Target, the ACB domain of zebrafish acyl-CoA-binding domain-containing protein 5-B: AQKRFEAAVKVIRSLPEDGSYDLSDDMLVLFYSYYKQATEGPCNTLKPNSWDPIGKAKWEAWKDLGNMSKDQAMTEYVQEIQLIIETLPV

Starting nanobody (VHH): EVQLVESGGGVVQPGGSLRLSCAASGFSVSSYALYWYRQAAGIERELIASIYRNGSTYYVDSVKGRFTISRDNSENTMYLQMNSLRAEDTGLYYCAAQKYDAFEPDPIYWGQGTLVTVSS

Predicted starting complex, target first:
């Protein structure tokens, strides 16, 4: 799980920032939640201020994973990458 | 460099309308979540409207039905159409932009603000 997770993270980090490939905001938030759970465990930070909408959305997604184990979060991250590989540009 | 420049503020009577503009440079408005905030004297800045990359919008209850956020990707500009203005709408209006990231904190980039005064 760890090696596959590390490979999947590299794929997401390599996506172009110029917008030539464009993951939806929902997918970015989902990948963030699994990444945080996989690297830091269950959410242990305070809810962000209501004036920070993206921070709130990301926190809520991480919080909602509850006590999901790090290994399970790594597995979920990899599974989401596999679902979208068919749509990534070459 | 990311830059946001607001314009269109001014003095208007209650019941009137204004259209605020937020011209962006250094990034594409289509790639960011875009926001309008307002700040009345002595009060913390309040998020009042959002438009996201997929086109979805959010409004605080006090402006729903009166304000409309929009963007024009070809002009790289965001707008706030403000109708049925009230005295409580008086304040400094800021545009802002924020990009989702799957790993890192998401800084908010701010404009300098444009003043709206609603006076009888």
């Amino acid at each position: 799980a760890q090696k596959r997770f590390e490979a999947a993270v590299k794929v997401i980090r390599s996506l172009p920032e110029d917008g030539s490939y464009d993951l939806s905001d929902d997918m970015l938030v989902l990948f963030y939640s699994y990444y945080k759970q996989a690297t830091e465990g269950p959410c242990n930070t305070l809810k962000p201020n209501s004036w920070d909408p993206i921070g709130k959305a990301k926190w809520e997604a991480w919080k909602d994973l509850g006590n999901m184990s790090k290994d399970q979060a790594m597995t979920e991250y990899v599974q989401e990458i596999q679902l979208i590989i068919e749509t990534l540009p070459v | 460099e990311v830059q946001l420049v607001e314009s269109g503020g001014g003095v208007v009577q209650p019941g009137g309308s204004l259209r605020l503009s937020c011209a962006a440079s250094g990034f594409s408005v289509s790639s960011y979540a875009l926001y309008w905030y307002r700040q009345a004297a002595g009060i913390e800045r309040e998020l009042i409207a959002s438009i996201y990359r997929n086109g979805s919008t959010y409004y605080v209850d006090s402006v729903k039905g009166r304000f409309t956020i929009s963007r024009d990707n070809s002009e790289n500009t965001m707008y706030l159409q403000m109708n049925s203005l009230r005295a409580e709408d008086t304040g400094l209006y800021y545009c802002a932009a924020q990009k989702y990231d799957a790993f890192e904190p998401d800084p908010i980039y701010w404009g300098q603000g444009t003043l709206v005064t609603v006076s009888s």

Numbering runs sequentially along each chain. The target site combines a largely hydrophobic helical surface (Val9, Ile12, Leu28, Val29, Tyr35) with a patch formed by Trp51, Pro53 and Ile54. Its charged residues include Arg13, Asp22, Asp25, Asp52 and Lys58. The binder meets it mainly through CDR3, helped by CDR1, CDR2 and the framework. All structures and binding effects here are computed, and none has been tested experimentally.

Q: What does Y100H/E104Q/I108Y do to the starting design?

A: Predicted affinity falls sharply, so the starting design remains the current lead. In its CDR3, Tyr100 lies against target Asp25, Leu28, Val29 and Ile54, the Glu104 backbone hydrogen-bonds to target Lys58, and Ile108 rests on target Trp51. The variant cannot be placed reliably on the target, and no single substitution can be blamed.

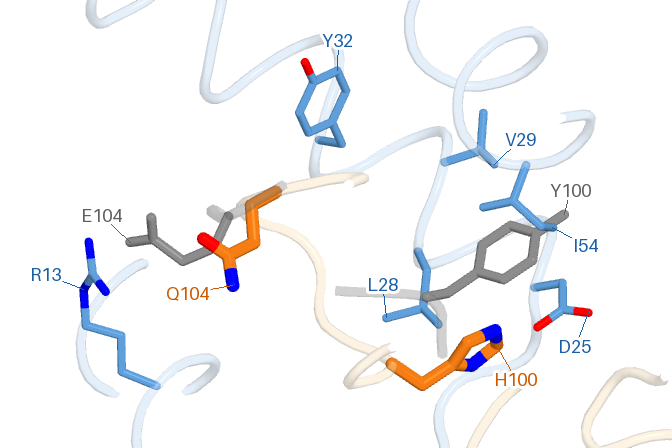
Y100H/E104Q near target Arg13, Leu28, Val29 and Tyr32, with old side chains gray, new ones orange and target residues blue. In every panel, a dashed line is a polar contact in that particular model; only those that persist from model to model count as bonds in the text.

Q: How does A102V fare?

A: It is predicted to be tolerated, with no clear gain, and is not kept. In CDR3, Ala102 only grazes the target, whereas valine packs against target Ile12, Leu28 and Phe31. Binder Trp110 gains contact with target Trp51, but binder Tyr100 loses target Val29, so the changes may offset each other.

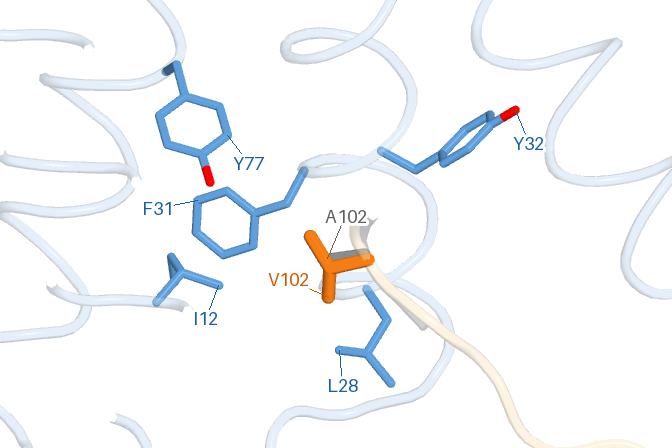
A102V beside target Ile12, Leu28 and Phe31.

Q: What follows from Y35I/A102R/F103I/D106W?

A: This step is predicted to be severely damaging and is dropped. It replaces binder Tyr35 (CDR1) on target Pro53, binder Phe103 on target Val9, Ile12, Arg13 and Tyr35, and binder Asp106, which pairs with target Lys58. No dependable complex emerges. Losing aromatic packing while putting arginine beside hydrophobic target Ile12 and Leu28 is a plausible cause.

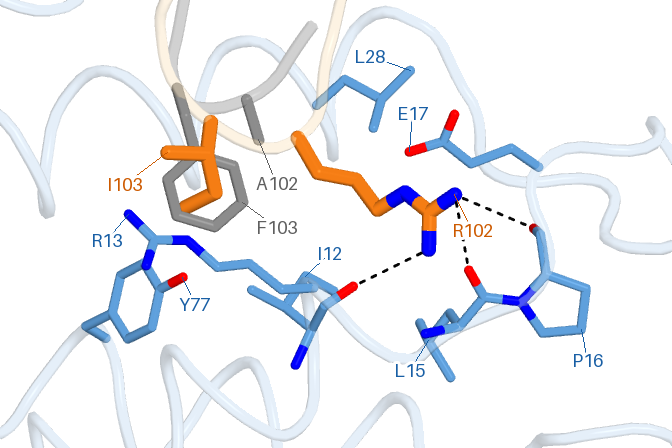
A102R/F103I with target Ile12, Arg13 and Leu28.

Q: What is the effect of S28T/Y58K/D106S?

A: Predicted affinity rises, and this becomes the current lead. Binder positions 28 (CDR1) and 58 (CDR2) make no lasting target contact before or after. In CDR3, Ser106 hydrogen-bonds to target Lys58, replacing the aspartate's salt bridge to that lysine and its packing on target Ile54 and Lys58. A small neutral group may fit better here, though its effect is not isolated.

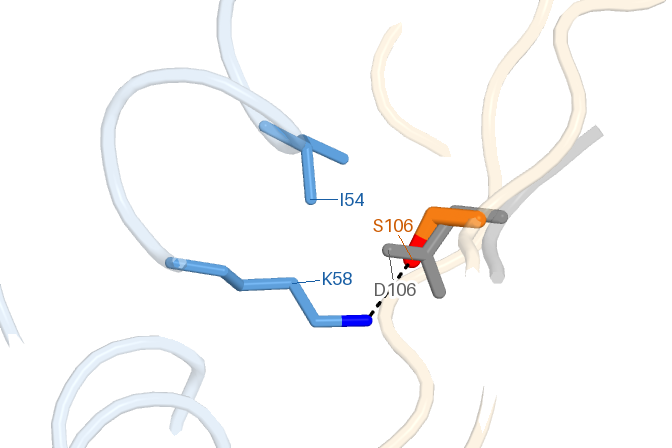
D106S beside target Ile54 and Lys58.

Q: What happens with D101S?

A: Predicted affinity holds steady, and the current lead stands. Either CDR3 residue hydrogen-bonds to target Lys58 through its backbone, which may explain why the side chain matters little. Another backbone bond to that lysine passes from binder Glu104 to Phe103, while Glu104 picks up target Tyr32.

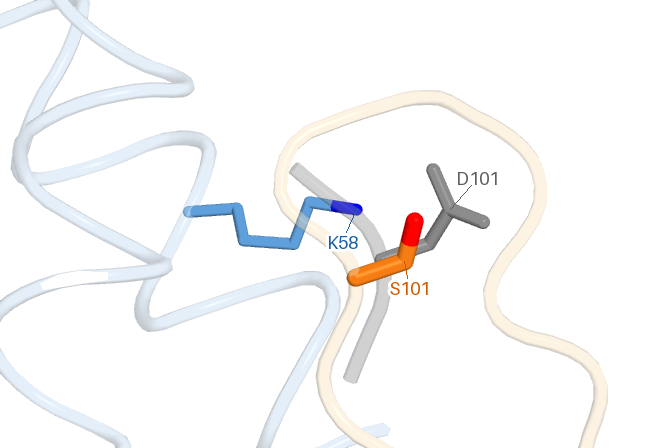
D101S next to target Lys58.

Q: How does R53F/A102M/F103Q compare with the current lead?

A: Predicted affinity falls steeply, and the variant is discarded. Binder Arg53 in CDR2 forms salt bridges with target Asp22 and Asp25 and hydrogen-bonds to the target Leu23 backbone, which a phenylalanine side chain cannot do. In CDR3, Ala102 grows bulkier and the Phe103 ring gives way to a polar amide. Any of these could contribute, but the bound arrangement is too uncertain to tell.

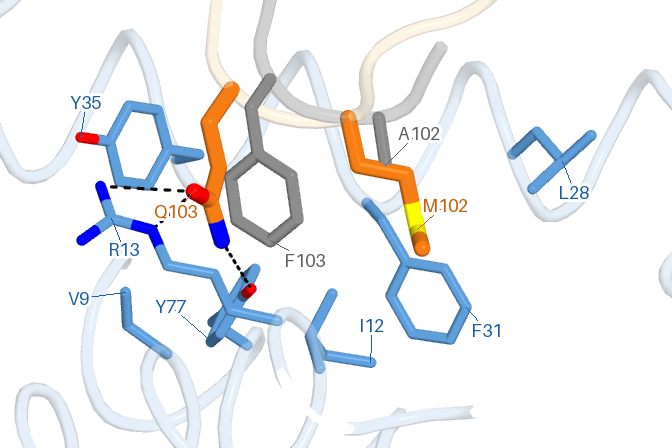
F103Q/A102M among target Val9, Ile12, Leu28 and Tyr35.

Q: What comes of N54D/D101T/A102G/E104D?

A: The set is predicted to be tolerated but is not adopted. Binder Asp104 trades a backbone bond for salt bridges with target Lys36 and Lys58 and contact with target Tyr32. However, binder position 101 loses its bond to target Lys58, and binder Arg53 loses target Asp22. Binder Gly102 makes only glancing contact, and position 54 in CDR2 remains unengaged. Gains and losses seem to balance.

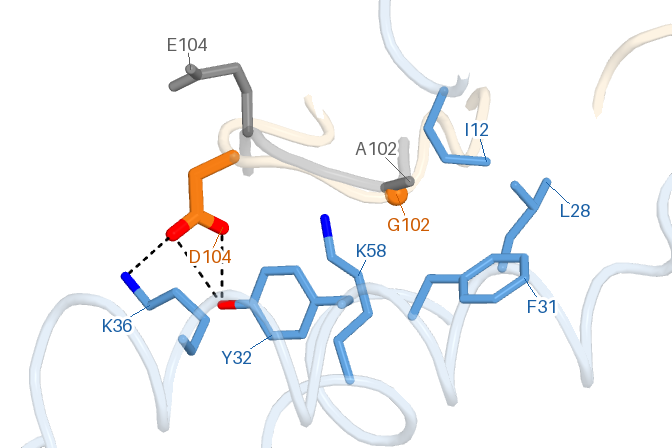
E104D/A102G with target Leu28, Tyr32, Lys36 and Lys58.

Q: What does Q98K/K99R/F103Q/P105N do?

A: These CDR3 substitutions are predicted to be damaging and are left behind. Binder Lys98 forms a salt bridge with target Asp52 in place of a hydrogen bond, binder Asn105 bonds to the target Gly55 backbone, and binder Arg99 has no stable partner. Binder Gln103 hydrogen-bonds to target Arg13 but gives up target Val9 and Ile12. Binder Tyr35, Tyr37 and Leu47 also lose their packing on the target's Trp51 and Pro53 patch. The new contacts apparently cannot repay these hydrophobic losses.

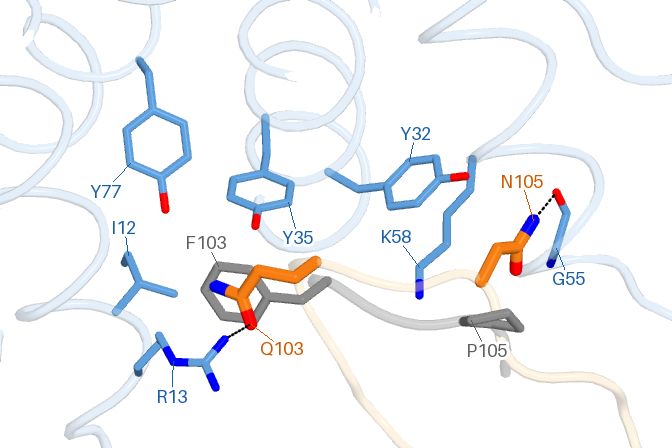
F103Q/P105N near target Arg13, Tyr32, Tyr35 and Gly55.

Q: How does Y52W turn out?

A: This substitution is predicted to be advantageous and joins the current lead. Binder Tyr52 in CDR2 only brushes target Asp25 and Pro53, whereas tryptophan settles against target Pro53 and Ile54. Its larger ring probably reaches hydrophobic surface that tyrosine leaves uncovered.

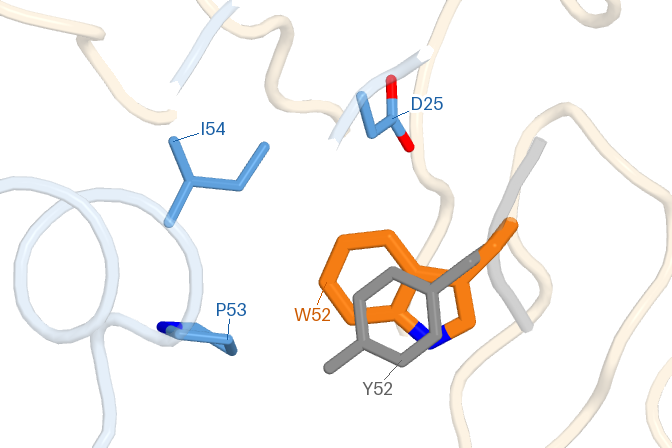
Y52W beside target Asp25, Pro53 and Ile54.

Q: What results from S31K/D101S/A102G/S106E?

A: A large fall in predicted affinity rules this step out. Binder Lys31 in CDR1 gains a bond to the target Asp18 backbone, but binder positions 101 and 106 both let go of target Lys58, and binder Phe103 loses target Val9. Since D101S alone preserves its backbone bond, the other substitutions or their combination are likelier causes.

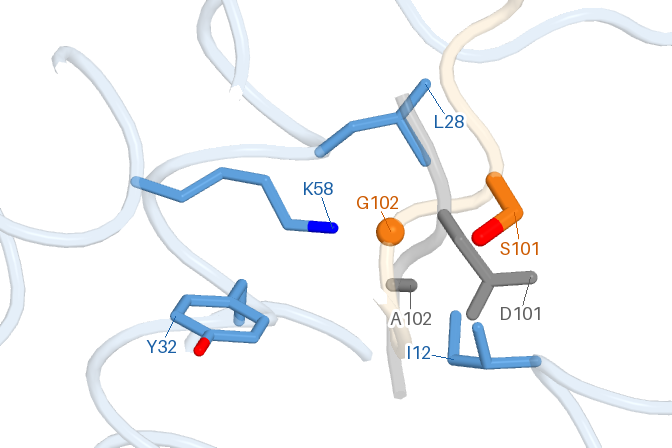
A102G/D101S with target Leu28, Tyr32 and Lys58.

Q: What about K58I/D101S/E104D?

A: Predicted affinity is essentially unchanged, so the current lead stays. Binder position 58 still has no stable contact, and binder Ser101 keeps the backbone bond. Binder Asp104 again engages target Tyr32, Lys36 and Lys58, while binder Gln98 loses a bond to the target Ile54 backbone and binder Trp110 leaves target Trp51. Extra salt bridges need not bring a net gain.

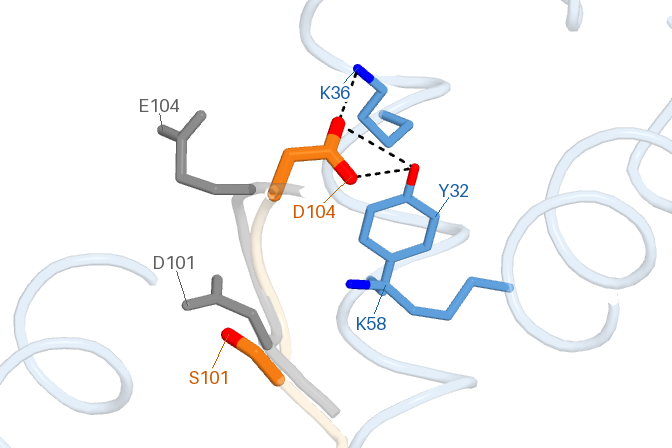
E104D/D101S near target Tyr32, Lys36 and Lys58.

Q: How does the design respond to W52Y/Y100L/D101S/P105D?

A: Predicted affinity rises slightly, and all four substitutions enter the current lead. Binder Leu100 covers the same target residues as tyrosine, including hydrophobic Leu28, Val29 and Ile54. Binder Ser101 retains the backbone bond to target Lys58, which Asp105, like the proline before it, scarcely reaches. Binder Glu104 gains a salt bridge with target Arg13. That bridge or leucine's fit may outweigh the packing surrendered with binder Trp52, but the credit cannot be assigned.

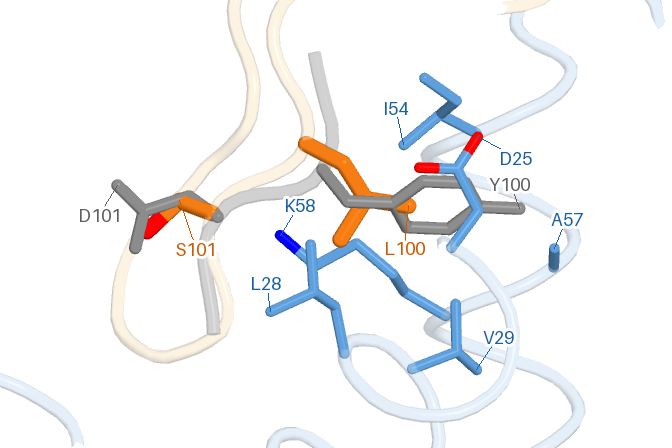
Y100L/D101S among target Leu28, Val29, Ile54 and Lys58.

Q: What is the outcome of V29I/E104D/S106D?

A: Predicted affinity falls, and the step is not kept. Binder position 29 in CDR1 stays out of the interface. Binder Asp104 reaches target Tyr32 and Lys36, but loses the bridge to target Arg13 and sits near the like charge of target Glu40. That exchange may be costly now, whereas earlier E104D steps have no Arg13 bridge to lose. Binder Asp106 regains its salt bridge with target Lys58, yet reverses part of an earlier favorable step and may also contribute.

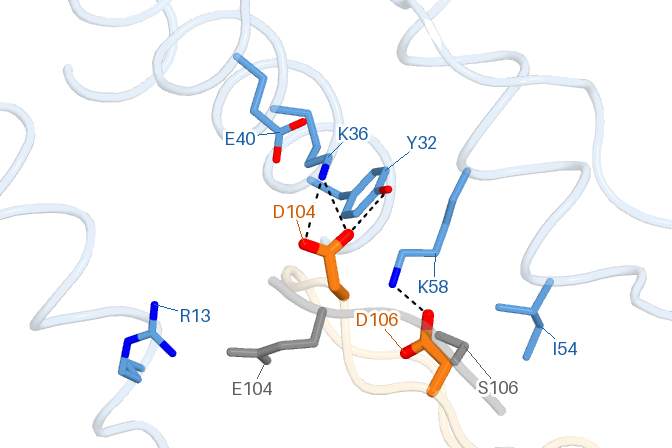
E104D/S106D with target Arg13, Lys36, Glu40 and Lys58.

Q: How does Y35R/Q98E/E104K fare?

A: It is predicted to be highly damaging, and the current lead is retained. With no trustworthy model of this complex, only the old contacts offer clues. Binder Tyr35 no longer supplies a ring for target Pro53, binder Glu98 might repel target Asp52, and binder Lys104 might repel target Arg13.

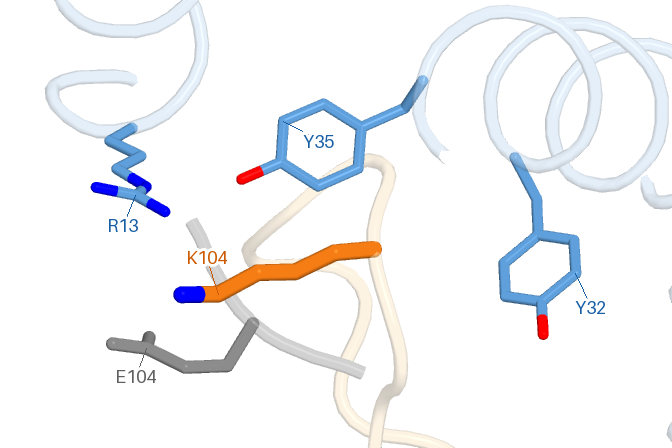
E104K near target Arg13, Tyr32 and Tyr35, with the old binder laid onto the new pose.

The best design overall carries S28T/Y58K/Y100L/D101S/P105D/D106S. Its predicted affinity is far above that of the start, and its interface is modeled with moderate confidence.

Final nanobody: EVQLVESGGGVVQPGGSLRLSCAASGFTVSSYALYWYRQAAGIERELIASIYRNGSTKYVDSVKGRFTISRDNSENTMYLQMNSLRAEDTGLYYCAAQKLSAFEDSPIYWGQGTLVTVSS

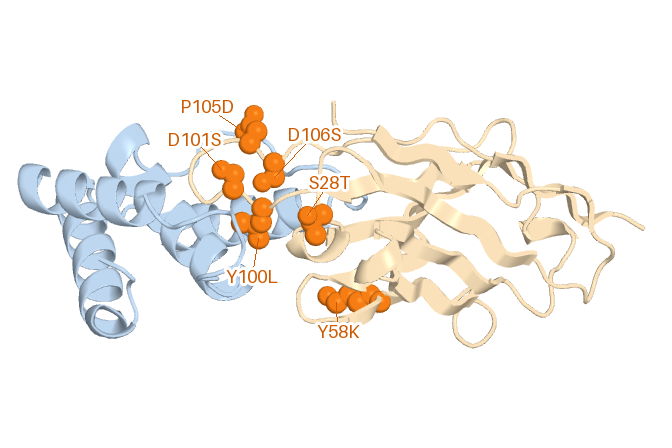
The whole final complex, with the target pale blue, the binder pale orange and side chains that differ from the start as orange spheres.

Against this target, the predictions favor a CDR3 with hydrophobic anchors: leucine or tyrosine at 100 against target Leu28, Val29 and Ile54, and phenylalanine at 103 against target Val9, Ile12 and Tyr35. Alanine or valine suits position 102 between them. Binder Tyr35, Tyr37, Leu47 and Ile108 cover target Trp51 and Pro53. Tryptophan at binder position 52 helps on its own, although the final design lacks it.

Around this core, the favored polar pairs are binder Arg53 with target Asp22 and Asp25, binder Gln98 with target Asp52, and binder Glu104 with target Arg13. Target Lys58 is held by the CDR3 backbone and a small, neutral Ser106. Though drawn from combined substitutions, the predictions argue against replacing binder Phe103, Tyr35 or Arg53, putting bulky or acidic residues at 106, bringing like charges together, or trading hydrophobic packing for extra polar contacts.